# Nanobody variants against a Rhodothermales acetyltransferase

An arginine stands out on a helical face of the target, a GCN5-related N-acetyltransferase from Rhodothermales, offering the nanobody binder both a positive charge and a long side chain to pack against. All structures and outcomes here are computed predictions, not measurements.

Target sequence: MTNERFHRRRRLVETMEHLAEVELPAQAKSDARYPVTEDHCFKRIAFDAAVGRKWDASVQRPFYRYATDEQLATAIDVLRSMREQPDRANALNRKSLSYRRSS

Starting nanobody: EVQLVESGGGVVQPGRSLRLSCAASGFSIKTNVMSWVRQAPGKGLEWIGDIFAGGTTIYNPSLKSLVTISRDDSTNTLYLQMNSLRAEDTAIYYCAKYTFTEDGGTALWGKGTLVTVSS

Backbone model:
Amino acid sequence: MTNERFHRRRRLVETMEHLAEVELPAQAKSDARYPVTEDHCFKRIAFDAAVGRKWDASVQRPFYRYATDEQLATAIDVLRSMREQPDRANALNRKSLSYRRSS
Amino acid sequence: EVQLVESGGGVVQPGRSLRLSCAASGFSIKTNVMSWVRQAPGKGLEWIGDIFAGGTTIYNPSLKSLVTISRDDSTNTLYLQMNSLRAEDTAIYYCAKYTFTEDGGTALWGKGTLVTVSS
């Protein structure tokens, strides 16, 4: 991994973690329209959406280490969309849970 | 240089289906959040749905049985399939590219395509 890619990836991970661990939990605790309030729930939602299925069936744990740069960037987009609109958070949570109810 | 051009609108009869297209240039739809929204006469913007880079789609619950979003990565084109059209579906339909920043989201809109559902 080149120095430039390493620093870019580190910034992606830091952005993802700040959104999931700080911003969204704080916003959800003050806005009852959100379907979840905990960081691990927002991560589940974001990672499942980024992968398009139950994420850890395709990506080795932990996500921040083994996801592609594109998957990580997509997870950030998903987290930001949830920050902007609780309705999107509700739709994304329903999709994530549907992946886990099995076929 | 970044452009979105919607097409496929027109006059259709109630009960019919219609597929709208959104040709994107200057960026890859595969790696971006793409959305469809519409605006009926005298009303505000109504969110139809999103497609994320991983292919996950989500929809406005009031529309989800009537619409399907898809994309063709090889032609960089976004689609909206609409079925069982009703008069209340008359609107200008826009595709949008969402860019999310630390300050919030911004959208690049296409010009829109008019769909008129009339007998």
């Amino acid at each position: 991994m080149t120095n430039e890619r390493f620093h870019r990836r580190r910034r992606l991970v830091e952005t993802m973690e700040h959104l999931a661990e700080v911003e969204l939990p704080a916003q959800a605790k003050s806005d009852a329209r959100y379907p979840v309030t905990e960081d691990h729930c927002f991560k589940r939602i974001a990672f499942d959406a980024a992968v398009g299925r139950k994420w850890d069936a395709s990506v080795q744990r932990p996500f921040y280490r083994y996801a592609t740069d594109e998957q990580l960037a997509t997870a950030i987009d998903v987290l930001r969309s949830m920050r902007e609109q609780p309705d999107r958070a509700n739709a994304l949570n329903r999709k994530s849970l549907s992946y886990r109810r099995s076929s | 240089e970044v452009q979105l051009v919607e097409s496929g609108g027109g006059v259709v009869q109630p009960g019919r289906s219609l597929r709208l297209s959104c040709a994107a240039s200057g960026f890859s739809i595969k790696t971006n959040v793409m959305s469809w929204v519409r605006q009926a006469p005298g009303k505000g913007l109504e969110w139809i749905g999103d497609i994320f880079a991983g292919g996950t789609t989500i929809y406005n619950p009031s529309l989800k049985s009537l619409v399907t979003i898809s994309r063709d990565d090889s032609t960089n084109t976004l689609y909206l399939q609409m079925n069982s059209l009703r008069a209340e579906d008359t609107a200008i339909y826009y595709c949008a590219k969402y860019t999310f920043t630390e300050d919030g989201g911004t959208a690049l809109w296409g010009k829109g395509t008019l769909v008129t559902v009339s007998s």

Numbering runs sequentially along each chain, without an antibody scheme, so this arginine is target R88. Each trial makes one swap in the current lead, the best design so far.

## CDR2 beside target R88

Trial 1 makes I58L in the binder's CDR2, where isoleucine rests against target R88, A91 and L92. Where this swap is made, predicted affinity falls sharply. No reliable bound arrangement emerges. The side chains are isomers, so the position of the branch probably matters.

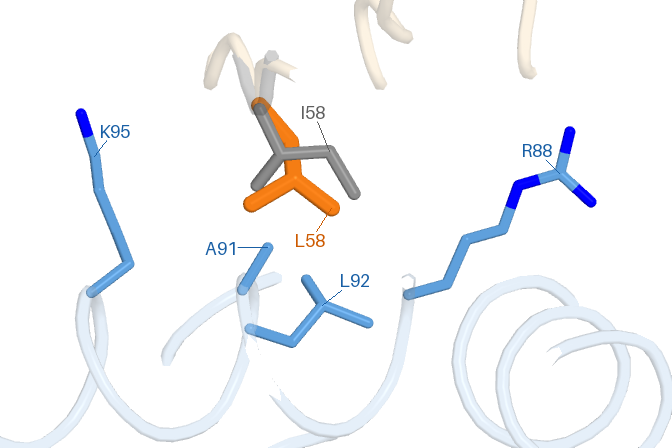
I58L near target R88, A91, L92 and K95, with the old side chain gray, the new one orange and target residues blue. The close-ups each come from a single predicted structure, whose polar contacts are dashed; a bond that most other predictions lack is treated as absent in the text.

Trial 2 replaces the same isoleucine with threonine. With I58T, the binder's modelled hold loosens greatly, and its placement becomes uncertain. Threonine keeps the beta branch but is smaller and polar, suggesting that the patch needs hydrophobic bulk as well as shape.

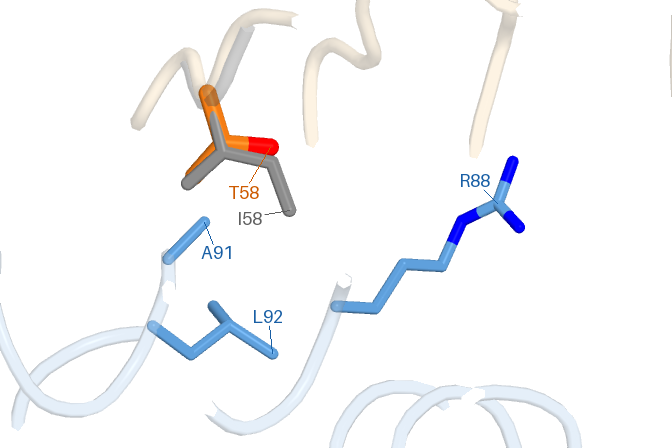
I58T overlaid on the earlier pose, with target R88, A91 and L92.

## CDR3 along the target helix

Trial 3 makes T101W at a binder threonine whose backbone hydrogen-bonds to target R83. Swapped into the current lead, tryptophan severely impairs predicted binding. The complex cannot be modelled with confidence; the large ring may keep the loop from lying against the helix.

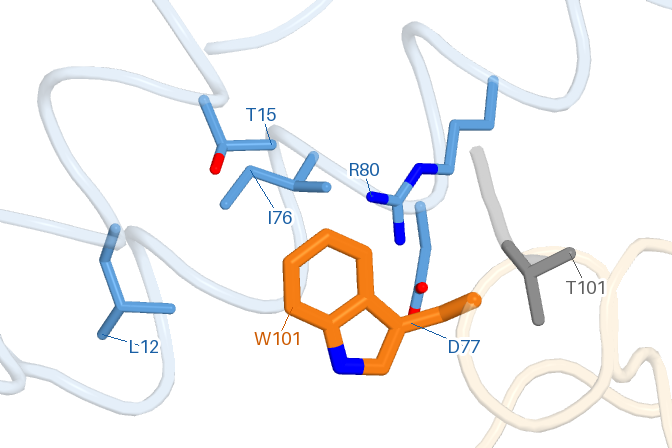
T101W overlaid on the earlier pose, with target L12, T15, I76, D77 and R80.

Trial 4 makes F100Y. The binder's phenylalanine lies against target R80, S81 and E84, with a backbone hydrogen bond to R80. Predicted binding, given this swap, rises, and the variant becomes the current lead. Tyrosine keeps those contacts, while binder E102 gains a backbone hydrogen bond to target R83 and binder G105 loses its own to target E84. The hydroxyl may suit these polar surroundings and reseat the loop.

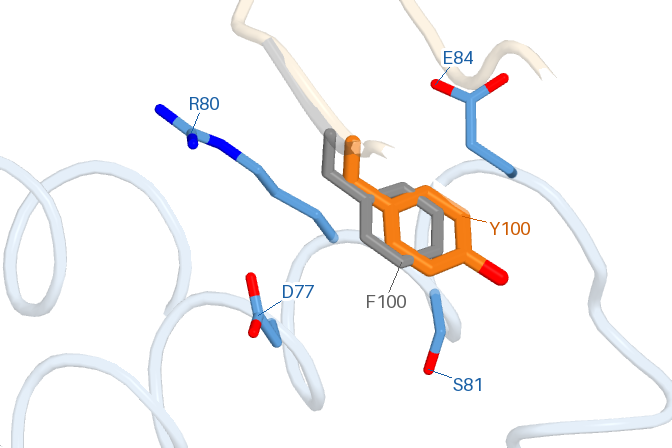
F100Y with target D77, R80, S81 and E84.

Trial 5 makes Y98V at a binder tyrosine that only grazes target Q85 and R88. Should the binder carry this swap, its affinity is expected to rise, and V98 is carried forward. Valine has no persistent target contact, but binder Y100 now packs against target D77 and hydrogen-bonds to S81. The benefit seems indirect, with reduced bulk letting the nearby ring settle.

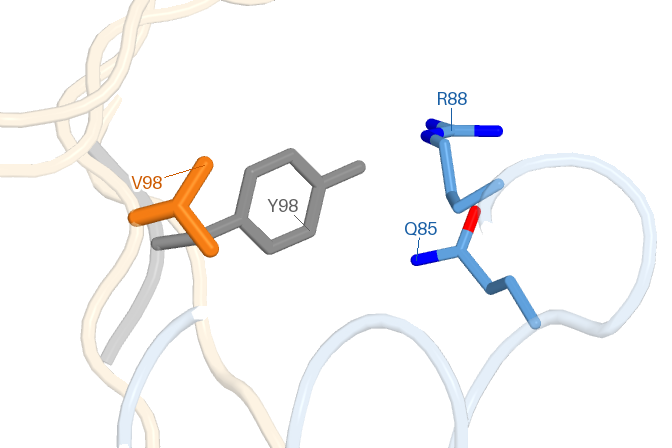
Y98V with target Q85 and R88.

Trial 6 makes G104Q at a binder glycine in light contact with target R83 and E84. Where glutamine is introduced, computed affinity drops steeply. Contact remains just as light and does not explain the loss. The loop may need a backbone conformation that glycine adopts most easily.

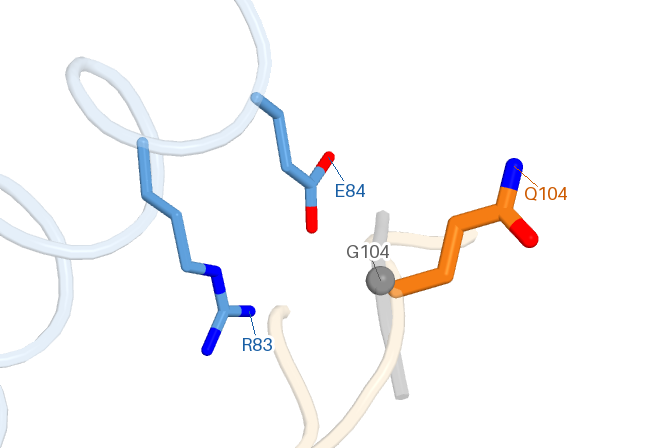
G104Q with target R83 and E84.

Trial 7 makes Y100H. The binder's tyrosine covers target D77, R80, S81 and E84, hydrogen-bonding to S81 and, through its backbone, to R80. With histidine, the predicted hold loosens greatly. The D77 packing and S81 bond disappear, as does the bond from binder E102 to target R83. The smaller ring probably lacks the reach and packing surface of phenylalanine or tyrosine.

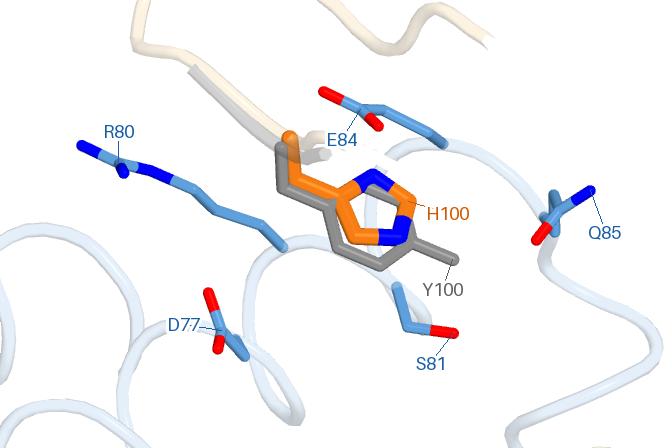
Y100H with target D77, R80, S81, E84 and Q85.

## The CDR2 face and the CDR3 turn

Trial 8 makes G54E at a binder glycine that skims target A49 through G52 and T74. Placed in the current lead, glutamate strongly impairs modelled binding, leaving no dependable pose. Its negative charge may be poorly accommodated near these largely nonpolar residues and the target's acidic D48.

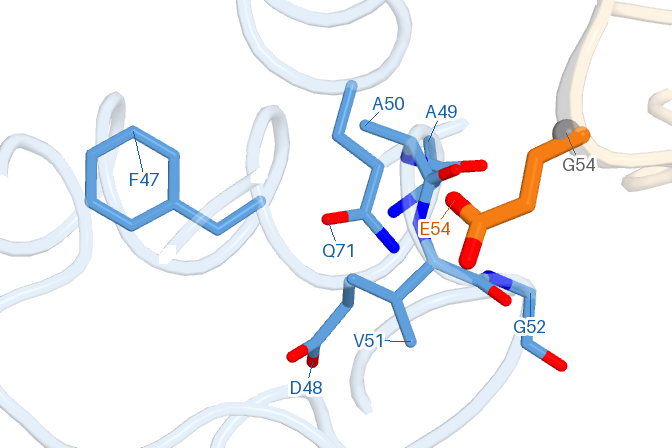
G54E overlaid on the earlier pose, with target F47 through G52 and Q71.

Trial 9 makes F52R, replacing a binder ring that sits on target V78, S81 and L92. Predicted binding, given arginine, drops sharply, and no credible complex results. A likely cause is the cost of burying a charge against valine and leucine.

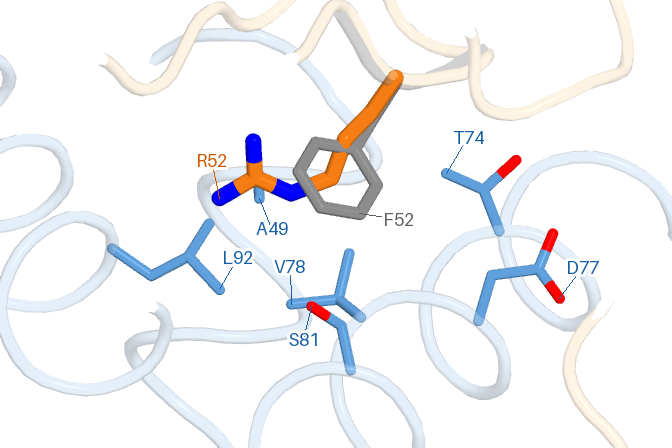
F52R overlaid on the earlier pose, with target residues including V78, S81 and L92.

Trial 10 makes I58M. In the current lead, this binder isoleucine touches target K95 as well as R88, A91 and L92. Should the binder carry methionine, its affinity is predicted to fall steeply. The bound arrangement is again uncertain. Together with leucine and threonine, this suggests a need for both beta branching and a fully nonpolar side chain.

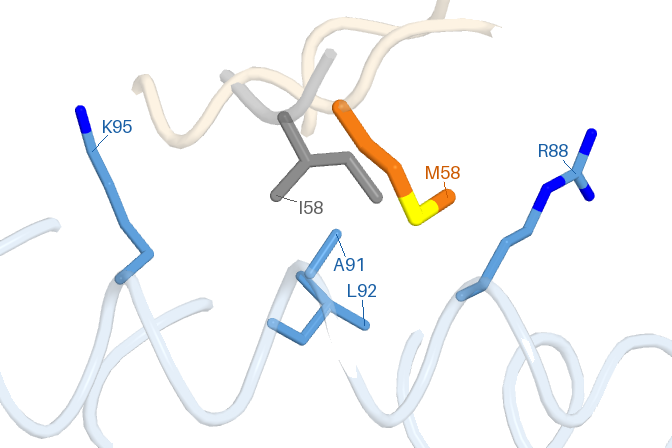
I58M with target R88, A91, L92 and K95.

Trial 11 makes F52M at the binder ring covering target V78, S81 and L92. Where this swap is made, computed affinity falls far below that of the current lead. Methionine reaches V78 and L92 but not S81, and binder Y100 loses its hydrogen bond to that serine. Hydrophobicity alone appears insufficient; the flat ring may also help position CDR3.

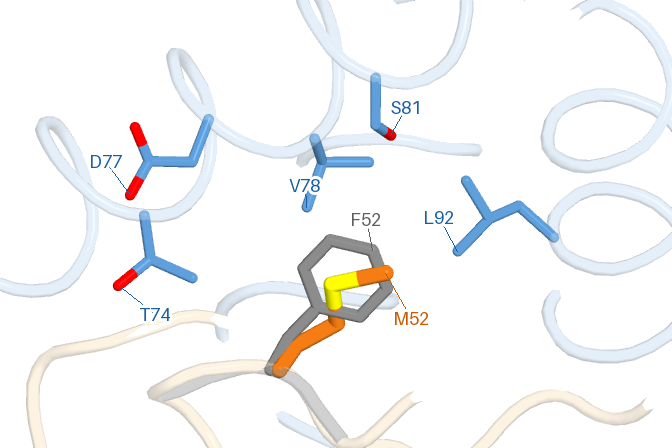
F52M with target T74, D77, V78, S81 and L92.

Trial 12 makes G104L at the binder glycine that brushes target R83 and E84. With leucine, the modelled hold weakens greatly, although the same faint contacts remain. Since polar glutamine and nonpolar leucine fare alike, backbone geometry or limited room is a likelier cause than polarity.

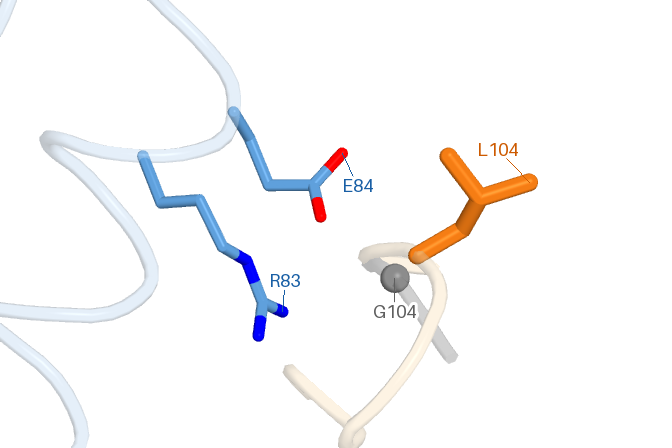
G104L with target R83 and E84.

## The CDR2 edge near target A49 and K95

Trial 13 makes G54Y at the binder glycine lightly touching target A49 through G52 and T74. Swapped into the current lead, tyrosine does not appreciably alter predicted binding and is not retained. It packs against target E70, while binder T56 loses a hydrogen bond to target Y99, so gain and loss may cancel. Tolerance of this large ring suggests that glutamate's problem is charge rather than size.

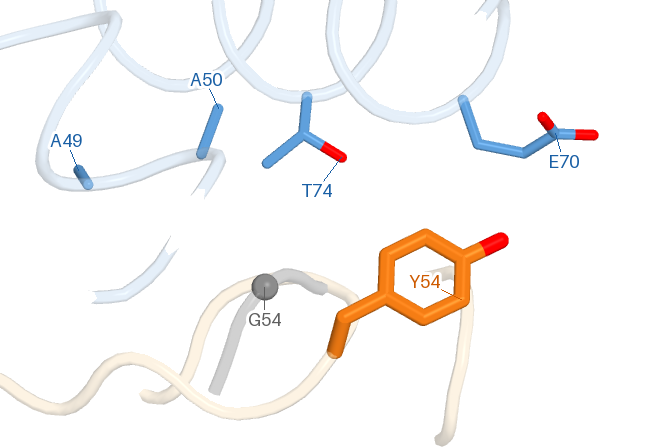
G54Y with target A49, A50, E70 and T74.

Trial 14 makes T57L at a binder threonine whose backbone hydrogen-bonds to target K95. Computed binding, given leucine, stays about level, and the current lead stands. The bond persists, though binder T56 no longer packs against K95. A main-chain contact plausibly leaves some freedom in the choice of side chain.

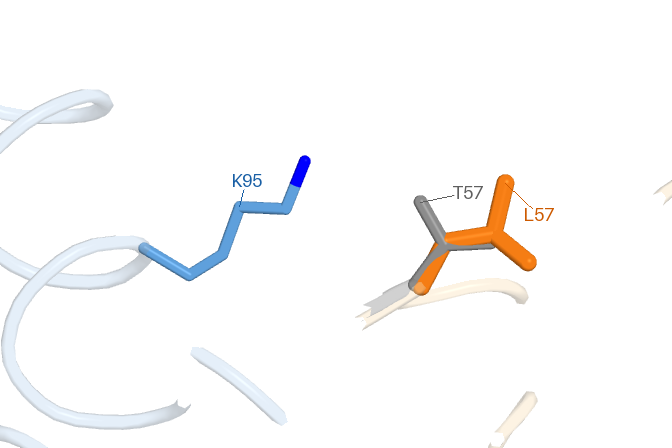
T57L with target K95.

Trial 15 makes T56I. The binder's threonine lies against target A49 and K95 and hydrogen-bonds to the target's A49 backbone and Y99. Should the binder carry isoleucine, its affinity is expected to hold roughly steady, so the swap is not kept. Packing at this position survives without the hydrogen bonds. Binder W47 gains contact with target D87, and binder A53 loses contact with target T74. The lost bonds may be worth little more than bonds to water.

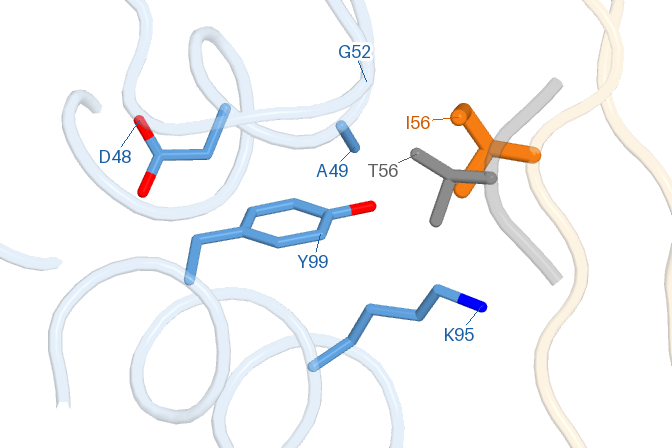
T56I with target D48, A49, G52, K95 and Y99.

## Around the target's charged residues

Trial 16 makes T101R at the binder threonine bonded through its backbone to target R83. Where arginine is introduced, predicted affinity declines. Its backbone bonds to both target R80 and R83, so the contacts do not explain the decline. As with tryptophan, a large side chain may fit poorly, and the target's arginines could add repulsion.

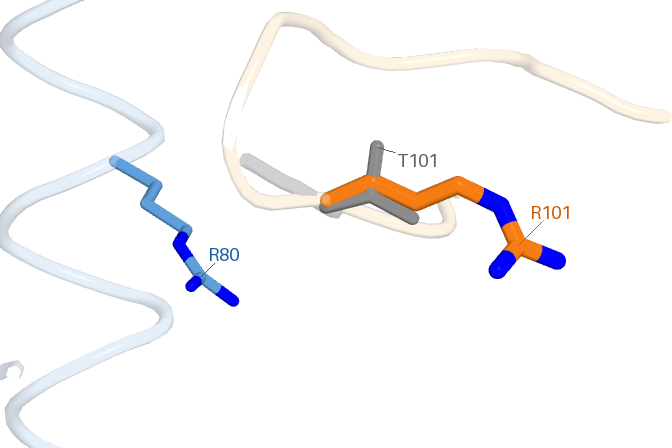
T101R with target R80.

Trial 17 makes D50H at the binder aspartate that forms a salt bridge with target R88. With histidine, the computed hold loosens drastically, and the binder has no well-defined placement. Histidine is mostly neutral and is bulkier, so loss of the charge pair is the likely cause, perhaps with crowding.

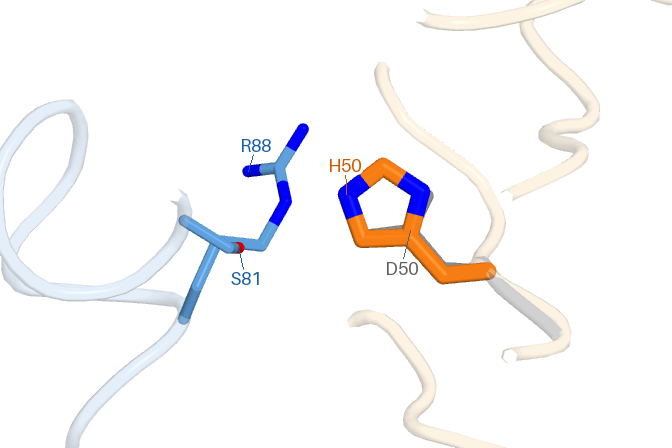
D50H overlaid on the earlier pose, with target S81 and R88.

Trial 18 makes G105A at a binder glycine that now only grazes target E84. Swapped into the current lead, alanine boosts predicted binding and is carried forward. Its contact with E84 is also marginal, so direct packing does not account for the gain. The methyl group may restrict the loop in a favorable conformation.

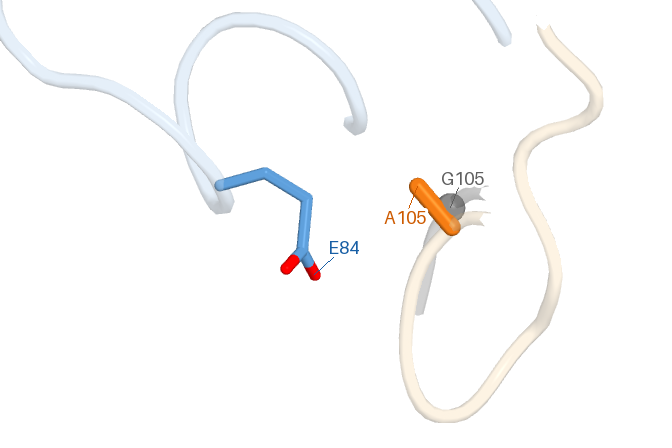
G105A with target E84.

Trial 19 makes D103Y at a binder aspartate in glancing contact with target R83 and E84. Modelled binding, given tyrosine, stays essentially level, and the current lead is unchanged. The ring merely brushes R83, suggesting that this side chain contributes little to the interface.

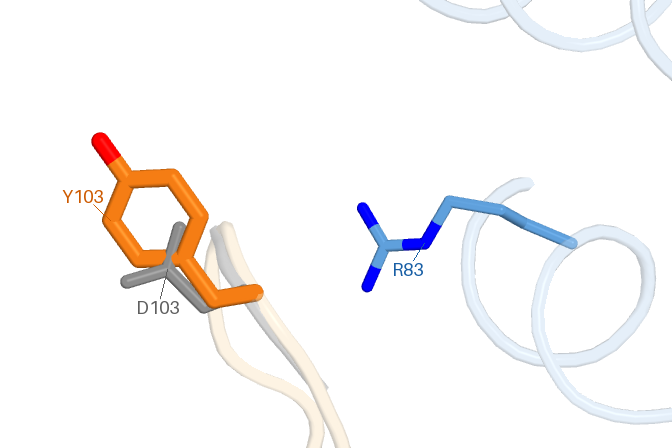
D103Y with target R83.

## The whole interface

The best-ranked design combines Y98V, F100Y and G105A, all in CDR3. It is predicted to bind far better than the starting nanobody, and its interface is modelled with confidence.

Final nanobody: EVQLVESGGGVVQPGRSLRLSCAASGFSIKTNVMSWVRQAPGKGLEWIGDIFAGGTTIYNPSLKSLVTISRDDSTNTLYLQMNSLRAEDTAIYYCAKVTYTEDGATALWGKGTLVTVSS

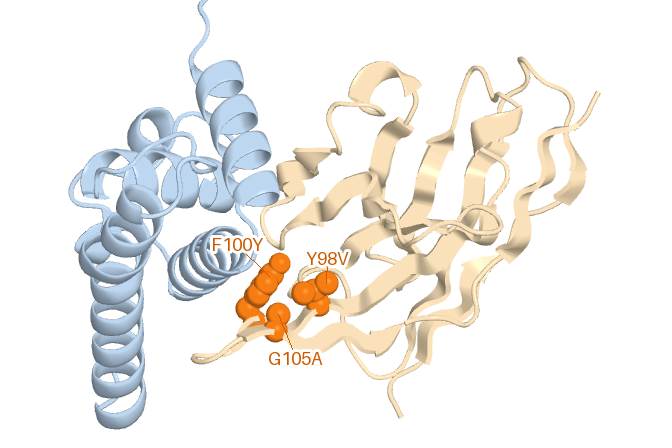
The final complex, with the target pale blue, the binder pale orange and the side chains changed by Y98V, F100Y and G105A as orange spheres.

In CDR2, the predictions favor a charge pair beside closely fitted hydrophobic residues. Binder D50 pairs with target R88, which also rests against the binder's framework W47. Binder position 52 favors an aromatic ring over target V78, S81 and L92, and position 58 favors isoleucine against target R88, A91 and L92.

In CDR3, they favor tyrosine at binder position 100, spanning target D77, R80, S81 and E84 and hydrogen-bonding to S81. In the final model, the backbone of binder T101 bonds to target R80 and R83, and that of binder E102 to R83. Valine at 98, glycine at 104 and alanine at 105 appear to support this loop indirectly.

The predictions tolerate binder Y54, I56, L57 and Y103 individually, without a clear gain. They argue against replacing D50 with histidine, trading F52 for a flexible or charged chain, or placing an acid at 54. They also disfavor even conservative replacements of I58, a smaller ring at 100, and large side chains at 101 or 104.